# Substitutions in a minibinder against a DUF2591 protein

The target is a DUF2591 domain-containing protein from *Candidatus* Accumulibacter vicinus.

Target sequence: MKIKDLSGEALNYAVCVAEGNGGKLSTEGFVYYLHEGSEFLIFPDYLSWADGGPIIERECITITAYGEASDSPKNPDYWEACIHARDETIVMTGSSPLEAAMKCYVAYKIGDEVEIPEELR

Starting binder: MEIDIESMSLDELIARFAYLQAKFKNGKDDIDPDDPDVIEAYRIAEAIRRRLSPDSFRELLSLLQ

In silico complex, binder last:
Amino acid sequence: MKIKDLSGEALNYAVCVAEGNGGKLSTEGFVYYLHEGSEFLIFPDYLSWADGGPIIERECITITAYGEASDSPKNPDYWEACIHARDETIVMTGSSPLEAAMKCYVAYKIGDEVEIPEELR
Amino acid sequence: MEIDIESMSLDELIARFAYLQAKFKNGKDDIDPDDPDVIEAYRIAEAIRRRLSPDSFRELLSLLQ
């Protein structure tokens, strides 16, 4: 599945894989993994600031709001995220800062495509 | 099991979450993602996430691990 087409729990799964946690999928459709050192069950949500924010800060992801002129000064049409790698700049867009940033991170860590469980497609 | 998570206090949610995590550690088999206890733990984690700042949520999980 192409990174640009990821959203919701599919994107959350892809970030979990990119973080090296592997991730498993429940039949209820949520991502989980076992914290290896503690046998503690983790339910990540990288589309939340609690889980996605540290990734944005650690990876120095640039985030920009884009929009046409409107009567609302804070009404962007979409968000863009960038990672400046040594040989390339990785750019992704999304409906939120976290969505754009997490797509950008997955593309940086994994590449243009990722294997997504059928249940999430 | 039907649990009214929205009526629970933060302290009750944390205590229940810790109880479920201890139960998972003592299990004999691999974690079954369809186990009602796993589904309850997921719902509790999301309820706690909604009640705490991002930093407080991360600190709590670090303390429980």

Every structure and outcome here is a computer prediction of how the two proteins meet, and none has been measured.

## Around target L41 and F43

Candidate 1 makes the binder substitutions F24L, K25R and Y42P, and the modelled interface deteriorates sharply. In the starting design, our first template, F24 and K25 of helix 1 rest on target L41 and E39, while Y42 of helix 2 lies against target F30 and F43. The variant cannot be placed reliably, so its contacts are unknown. Proline disrupts helices, making Y42P a plausible but unproven cause.

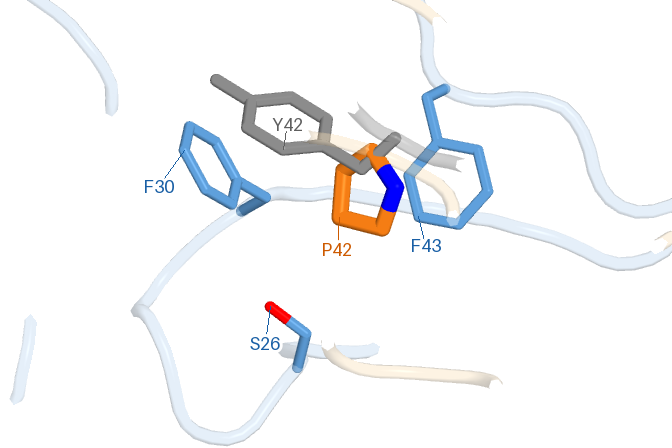
Y42P beside target S26, F30 and F43, with the old side chain gray, the new one orange and target residues blue. In every panel, a dashed line is a polar contact in that particular model; some don't hold up in repeat predictions, and the text doesn't count them.

With F17R, I39Y and A41M, candidate 2 has a much weaker modelled interaction. Binder F17 normally touches target F40 and F43, I39 meets target E28 and F30, and A41 sits against target F43. No dependable binding arrangement emerges. Putting a charge among aromatic rings could be costly, as could crowding from the two larger side chains.

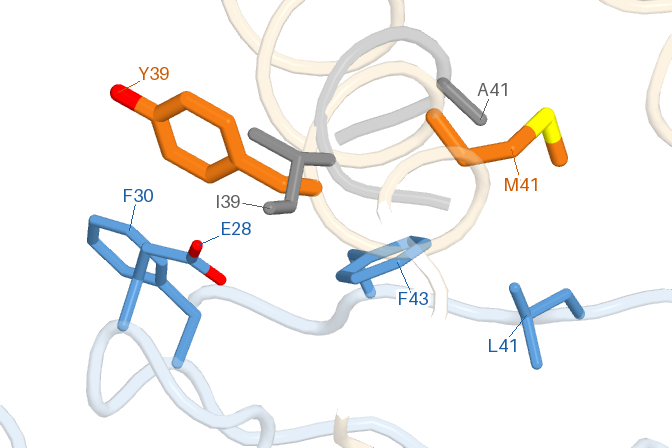
I39Y and A41M with target E28, F30, L41 and F43.

Candidate 3 combines F24Y, A41F and R58Y, and the modelled interface becomes far worse. In the template, F24 and A41 cover target L41 and F43, while R58 touches target A50 and P54 and hydrogen-bonds to the A50 backbone. Tyrosine may not reproduce that bond, and phenylalanine may not fit in alanine's place, but the variant's position is too uncertain to tell.

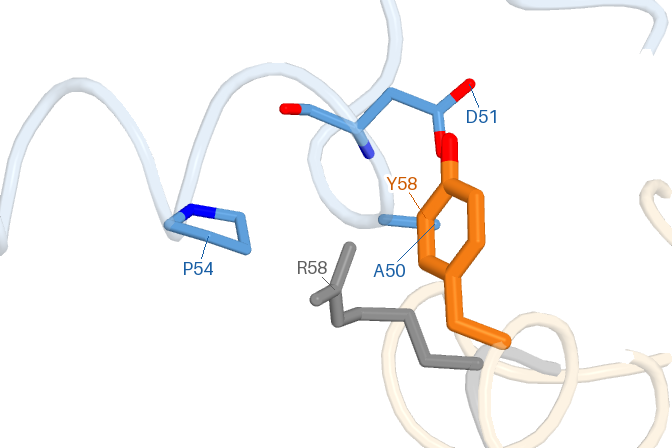
R58Y, overlaid on the template's pose, near target A50, D51 and P54.

## Helix 2 and the surface around target F30

Candidate 4 carries Y42H alone, and the modelled interface improves. Histidine keeps tyrosine's contacts with target F30 and F43. Nearby, binder P33 gains a backbone-to-backbone hydrogen bond with target T27 and leaves target Y32. Binder D34 loses its hydrogen bond to T27, and binder Q65 loses touch with target H35. The smaller ring may let the loop settle differently, although the contacts at position 42 do not explain the gain. This design becomes the template.

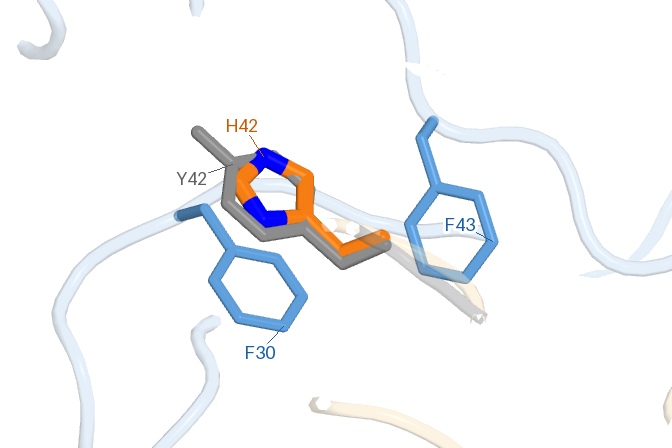
Y42H alongside target F30 and F43.

D34T, I39M and R58W, in candidate 5, weaken the modelled interaction greatly. The original residues span the site: D34 on target T27, I39 on target E28 and F30, and R58 on target A50 and P54. As in candidate 3, an aromatic replaces a hydrogen-bonding arginine, but without a trustworthy structure the three effects cannot be separated.

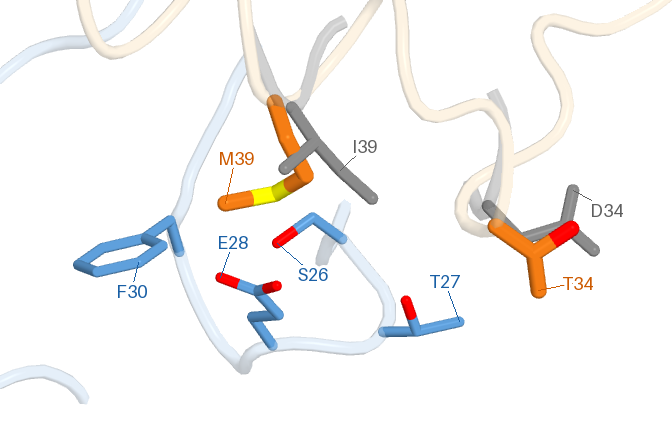
I39M and D34T near target S26, T27, E28 and F30.

Candidate 6 brings F24R, V38L and L64Y, with a steep deterioration of the modelled interface. All three template residues make hydrophobic contacts: F24 with target L41, V38 with target F30, L41 and F43, and L64 with target F40. The variant finds no convincing placement. Arginine seems a poor partner for leucine, but a combined loss says little about any one substitution.

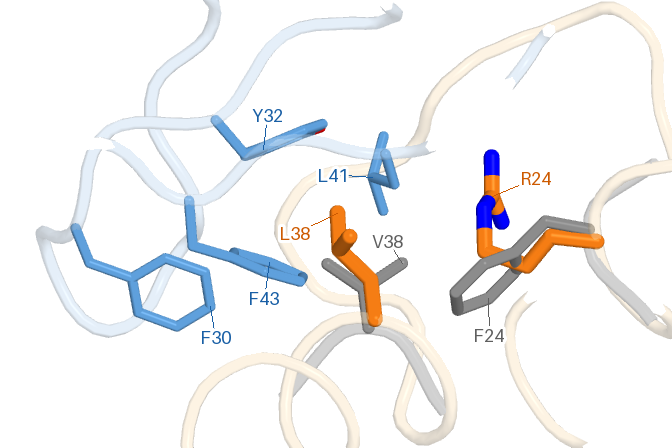
V38L and F24R, superimposed on the template's pose, with target F30, Y32, L41 and F43.

In candidate 7, A41W, H42M and P54L leave the modelled interaction far weaker. Binder A41 and H42 share target F43 in the template, H42 also touches target F30, and binder P54 rests on target W49 and A50. The new contacts cannot be read with confidence. Tryptophan in place of alanine is the biggest change in volume, so crowding is one possibility.

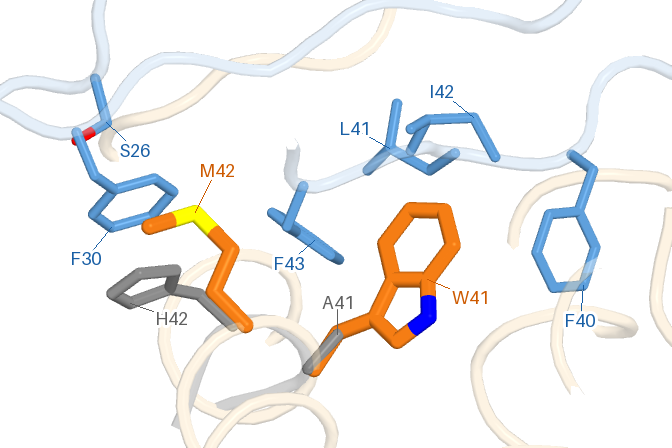
H42M and A41W, laid onto the template's pose, near target F30, F40, L41 and F43.

## Packing against target F43 and F40

Candidate 8 makes only A41L, and the modelled interface is essentially unchanged. Leucine still touches target F43. Binder V38 gains target Y32, while binder F17 loses target F43 and binder K25 loses target E39. Position 41 can therefore hold more than a methyl group, though the extra bulk seems merely to redistribute contacts. The template keeps alanine.

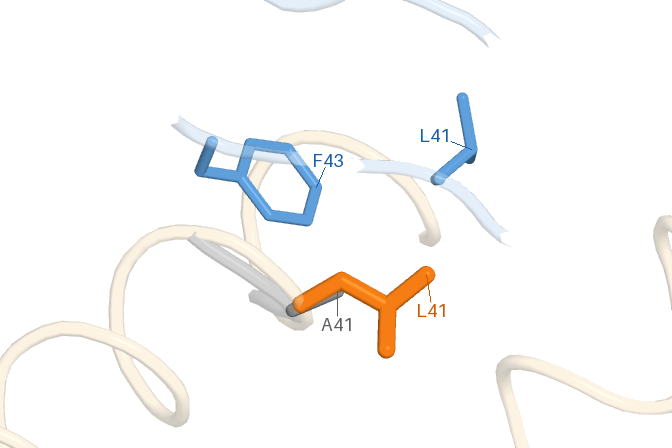
A41L next to target L41 and F43.

L64Y alone, candidate 9, makes the modelled interaction much weaker. Tyrosine lies against target F40 as leucine does. Binder Q65 shifts from target F40 to H35, and binder R43 gains a salt bridge with target E28. These contacts do not account for so large a loss. Still, this substitution could suffice to explain candidate 6, which also contains it.

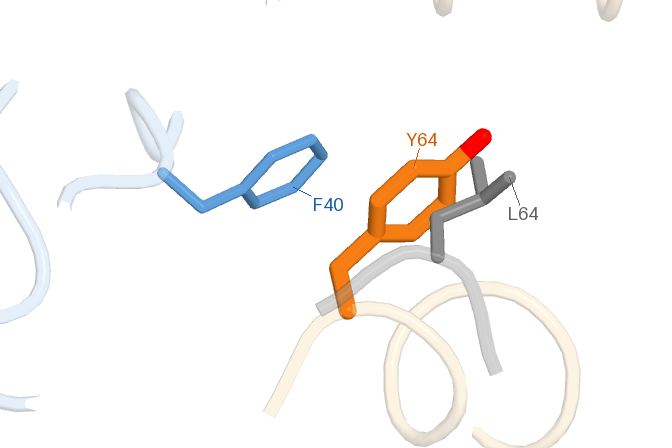
L64Y beside target F40.

Candidate 10 introduces I31V, A45D and L61M, and the modelled interaction gets stronger. V31 stays on target L41, and its backbone now hydrogen-bonds to target K24 and Y32. Binder D45 and M61 keep their predecessors' contacts with target F43 and F40, respectively. Elsewhere, binder V38 gains target Y32, binder F57 leaves target A50, and binder E46 no longer sits close to the like-charged target D45. New hydrogen bonds and reduced repulsion may both help. All three substitutions enter the template.

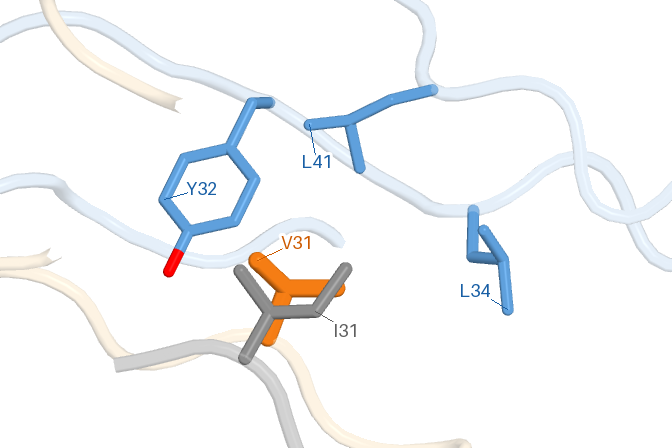
I31V with target Y32, L34 and L41.

## The binder loop and both ends of helix 2

With D29F, V38L and E46R in candidate 11, the modelled interface improves. Where D29 only grazes target L34, F29 spreads across target L34, E39, F40 and L41. L38 keeps target F30 and Y32 and trades L41 for F43. E46 has no lasting partner, whereas R46 hydrogen-bonds to the backbone of target F43 and P44 and lies against target D45. Binder K25 also forms a salt bridge with target E39, while V31 loses its backbone bonds to the target.

Arginine's reach and positive charge plausibly suit backbone carbonyls beside an acidic residue, though no single substitution can take the credit. All three are carried forward in the new template.

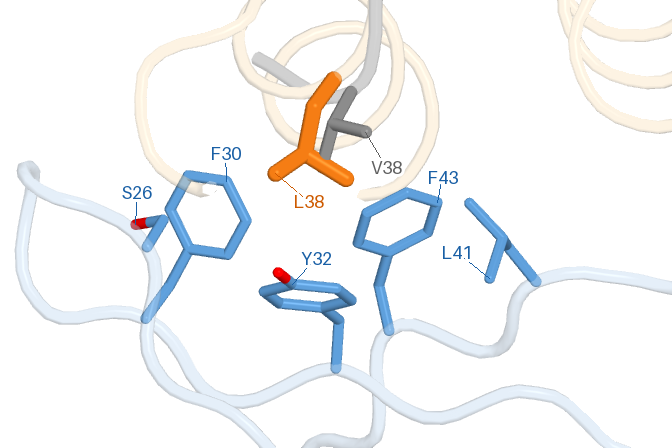
V38L among target F30, Y32, L41 and F43.

Candidate 12 makes F29Q, L38I and A41V, and the modelled interface deteriorates severely. Q29 holds none of phenylalanine's contacts, while I38 and V41 keep the same partners as before. Binder F17 loses target F43 and binder K25 loses its salt bridge, although V31 gains contact with target Y32. Isoleucine and valine both branch close to the backbone, which suits helices less well and might disturb helix 2.

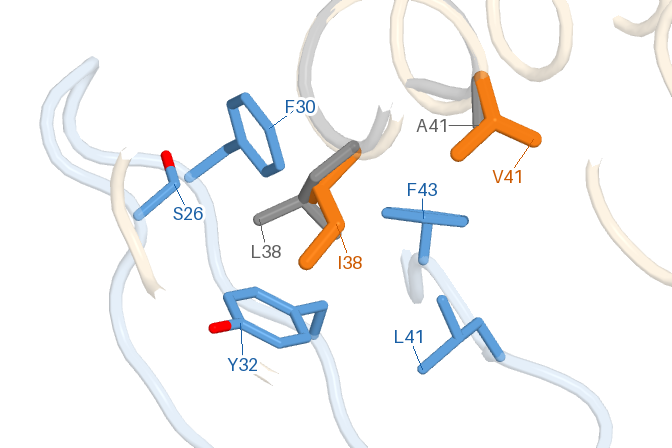
L38I and A41V near target F30, Y32, L41 and F43.

I3E, F29G and S62K leave the modelled interaction of candidate 13 about level, and the template stays. Positions 3 and 62 have no persistent target contact before or after. G29 only brushes target L34, and the salt bridge from binder K25 disappears, while binder V31 and M61 pick up target L41 and F40. The broad footprint of F29 thus looks dispensable, perhaps because other residues compensate. That shifts suspicion in candidate 12 toward the helix 2 substitutions, without clearing glutamine.

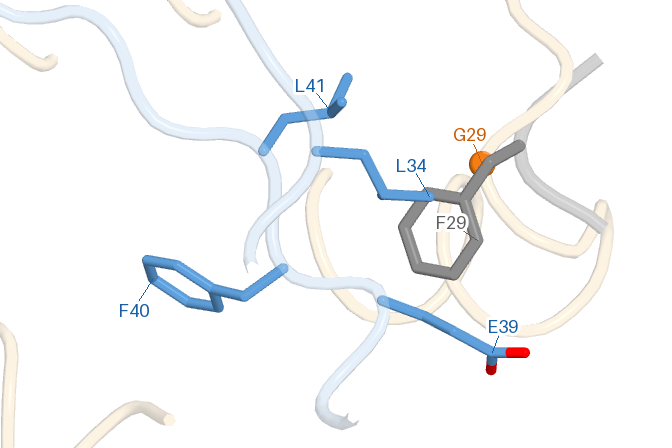
F29G beside target L34, E39, F40 and L41.

Candidate 14 combines Q21I, R46F and P54S, and the modelled interaction weakens drastically. In the template, Q21 touches target F40 and L41 and hydrogen-bonds to the L41 backbone, much as R46 bonds to the backbone of target F43 and P44. Neither replacement side chain can make such bonds. Serine also removes the proline ring that rests on target W49 and A50. Any of these could matter, and the variant has no reliable pose to inspect.

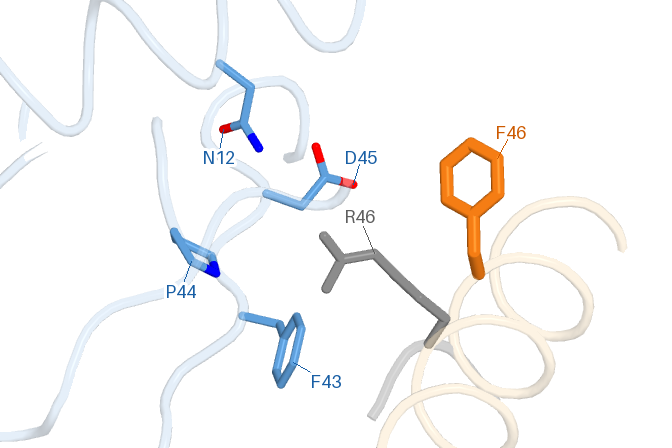
R46F with target N12, F43, P44 and D45.

The single substitution L38Y, candidate 15, makes the modelled interface much worse. Tyrosine keeps target F30 and Y32 but touches target S26 instead of F43. Binder F29 loses target F40 and binder K25 loses its salt bridge. Gains elsewhere, including a hydrogen bond from binder D34 to target T27, do not compensate. The long, polar-tipped ring probably fits this aromatic cluster less well than leucine.

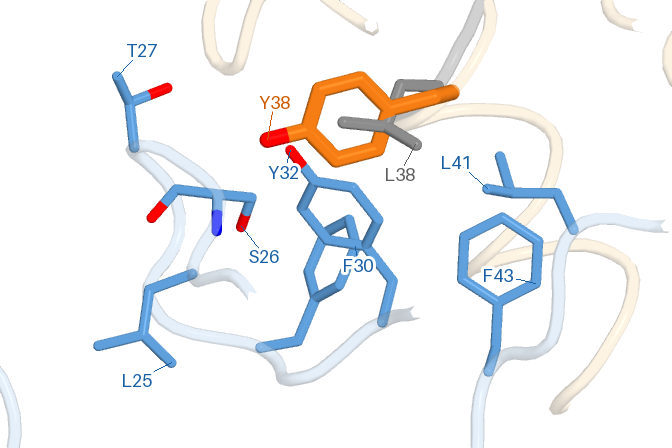
L38Y among target S26, F30, Y32 and F43.

## The flanks of target F43 and the patch at L34

Candidate 16 carries A41N, D45E and P54A, and its modelled interaction is far weaker. Binder A41 and D45 both adjoin target F43 in the template, and binder P54 meets target W49 and A50. The variant's placement is uncertain. Asparagine may be too polar for its spot against F43. Every candidate that replaces binder P54 fares badly, but always alongside other substitutions.

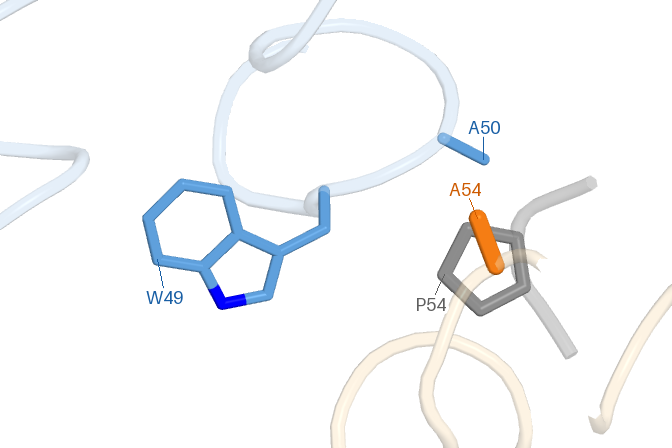
Binder P54A next to target W49 and A50.

With F29Y, D45G and R46Q, the modelled interface of candidate 17 deteriorates. Y29 retains target L34 and E39 but not F40 or L41, G45 loses target F43, and Q46 barely reaches target D45, making neither of arginine's backbone bonds. Binder D30 gains a salt bridge with target K24 as binder K25 loses its own. Since F29 can be spared in candidate 13, the lost helix 2 contacts or glycine's flexibility in that helix are reasonable suspects.

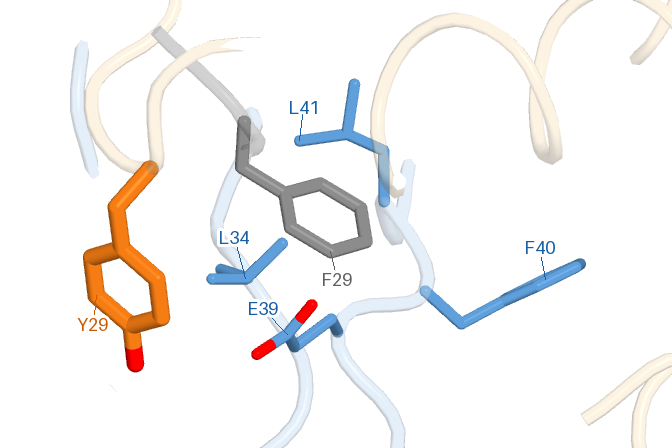
F29Y near target L34, E39, F40 and L41.

Candidate 18 makes F29G, H42Y and S62E, and the modelled interaction holds about steady, so none is adopted. G29 again gives up most of the ring's contacts while binder V31 picks up target L41. E62 has no stable target contact, and Y42 touches target F30 and F43 as histidine does. Histidine's advantage in candidate 4 is not evident here, so it may depend on the surrounding sequence.

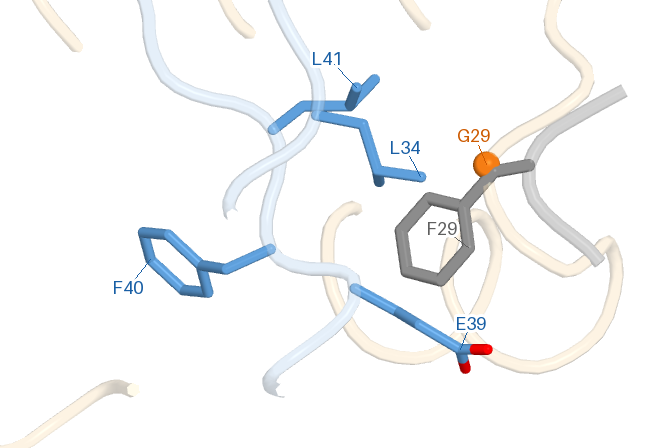
F29G with target L34, E39, F40 and L41.

## The whole interface

The best design is candidate 11, whose modelled interaction is far stronger than the starting binder's and whose interface is confidently predicted. It carries D29F, I31V, V38L, Y42H, A45D, E46R and L61M.

Final binder: MEIDIESMSLDELIARFAYLQAKFKNGKFDVDPDDPDLIEAHRIDRAIRRRLSPDSFRELMSLLQ

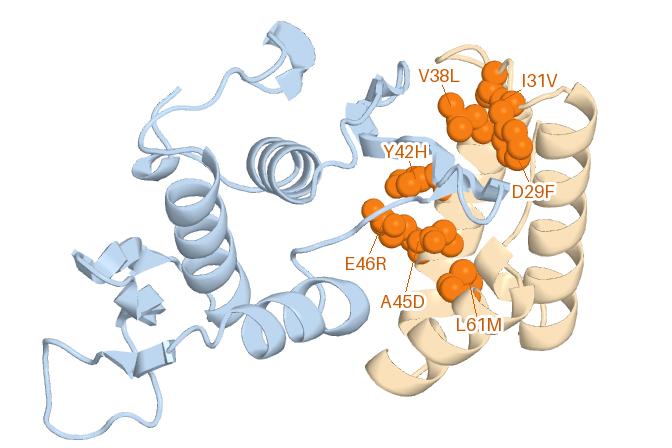
The final complex, with the target pale blue, the binder pale orange and side chains that differ from the start as orange spheres.

The predictions favor a binder that covers the target's hydrophobic F30, Y32, F40, L41 and F43 with well-fitted side chains. Binder F17, F24, L38, I39, A41, H42 and L64 supply much of that cover. Leucine suits positions 38 and 64, where tyrosine alone causes a large predicted loss. Position 41 accepts alanine or leucine, and position 42 histidine or tyrosine, with histidine ahead in the direct comparison. Position 29 tolerates glycine despite phenylalanine's many contacts.

Around this core, the predictions favor long hydrogen-bond donors that reach the target backbone, namely binder Q21, R46, R49 and R58, with positive charge near target D45 and D51. They also favor keeping binder P54 against target W49 and A50. Designs with proline, glycine or added β-branching on the contact face of helix 2, aromatics at position 41, or arginine at 17 or 24 all fare worse in the model. These are best avoided, though that advice, like the advice on the donors and P54, rests on combined substitutions or on contacts alone.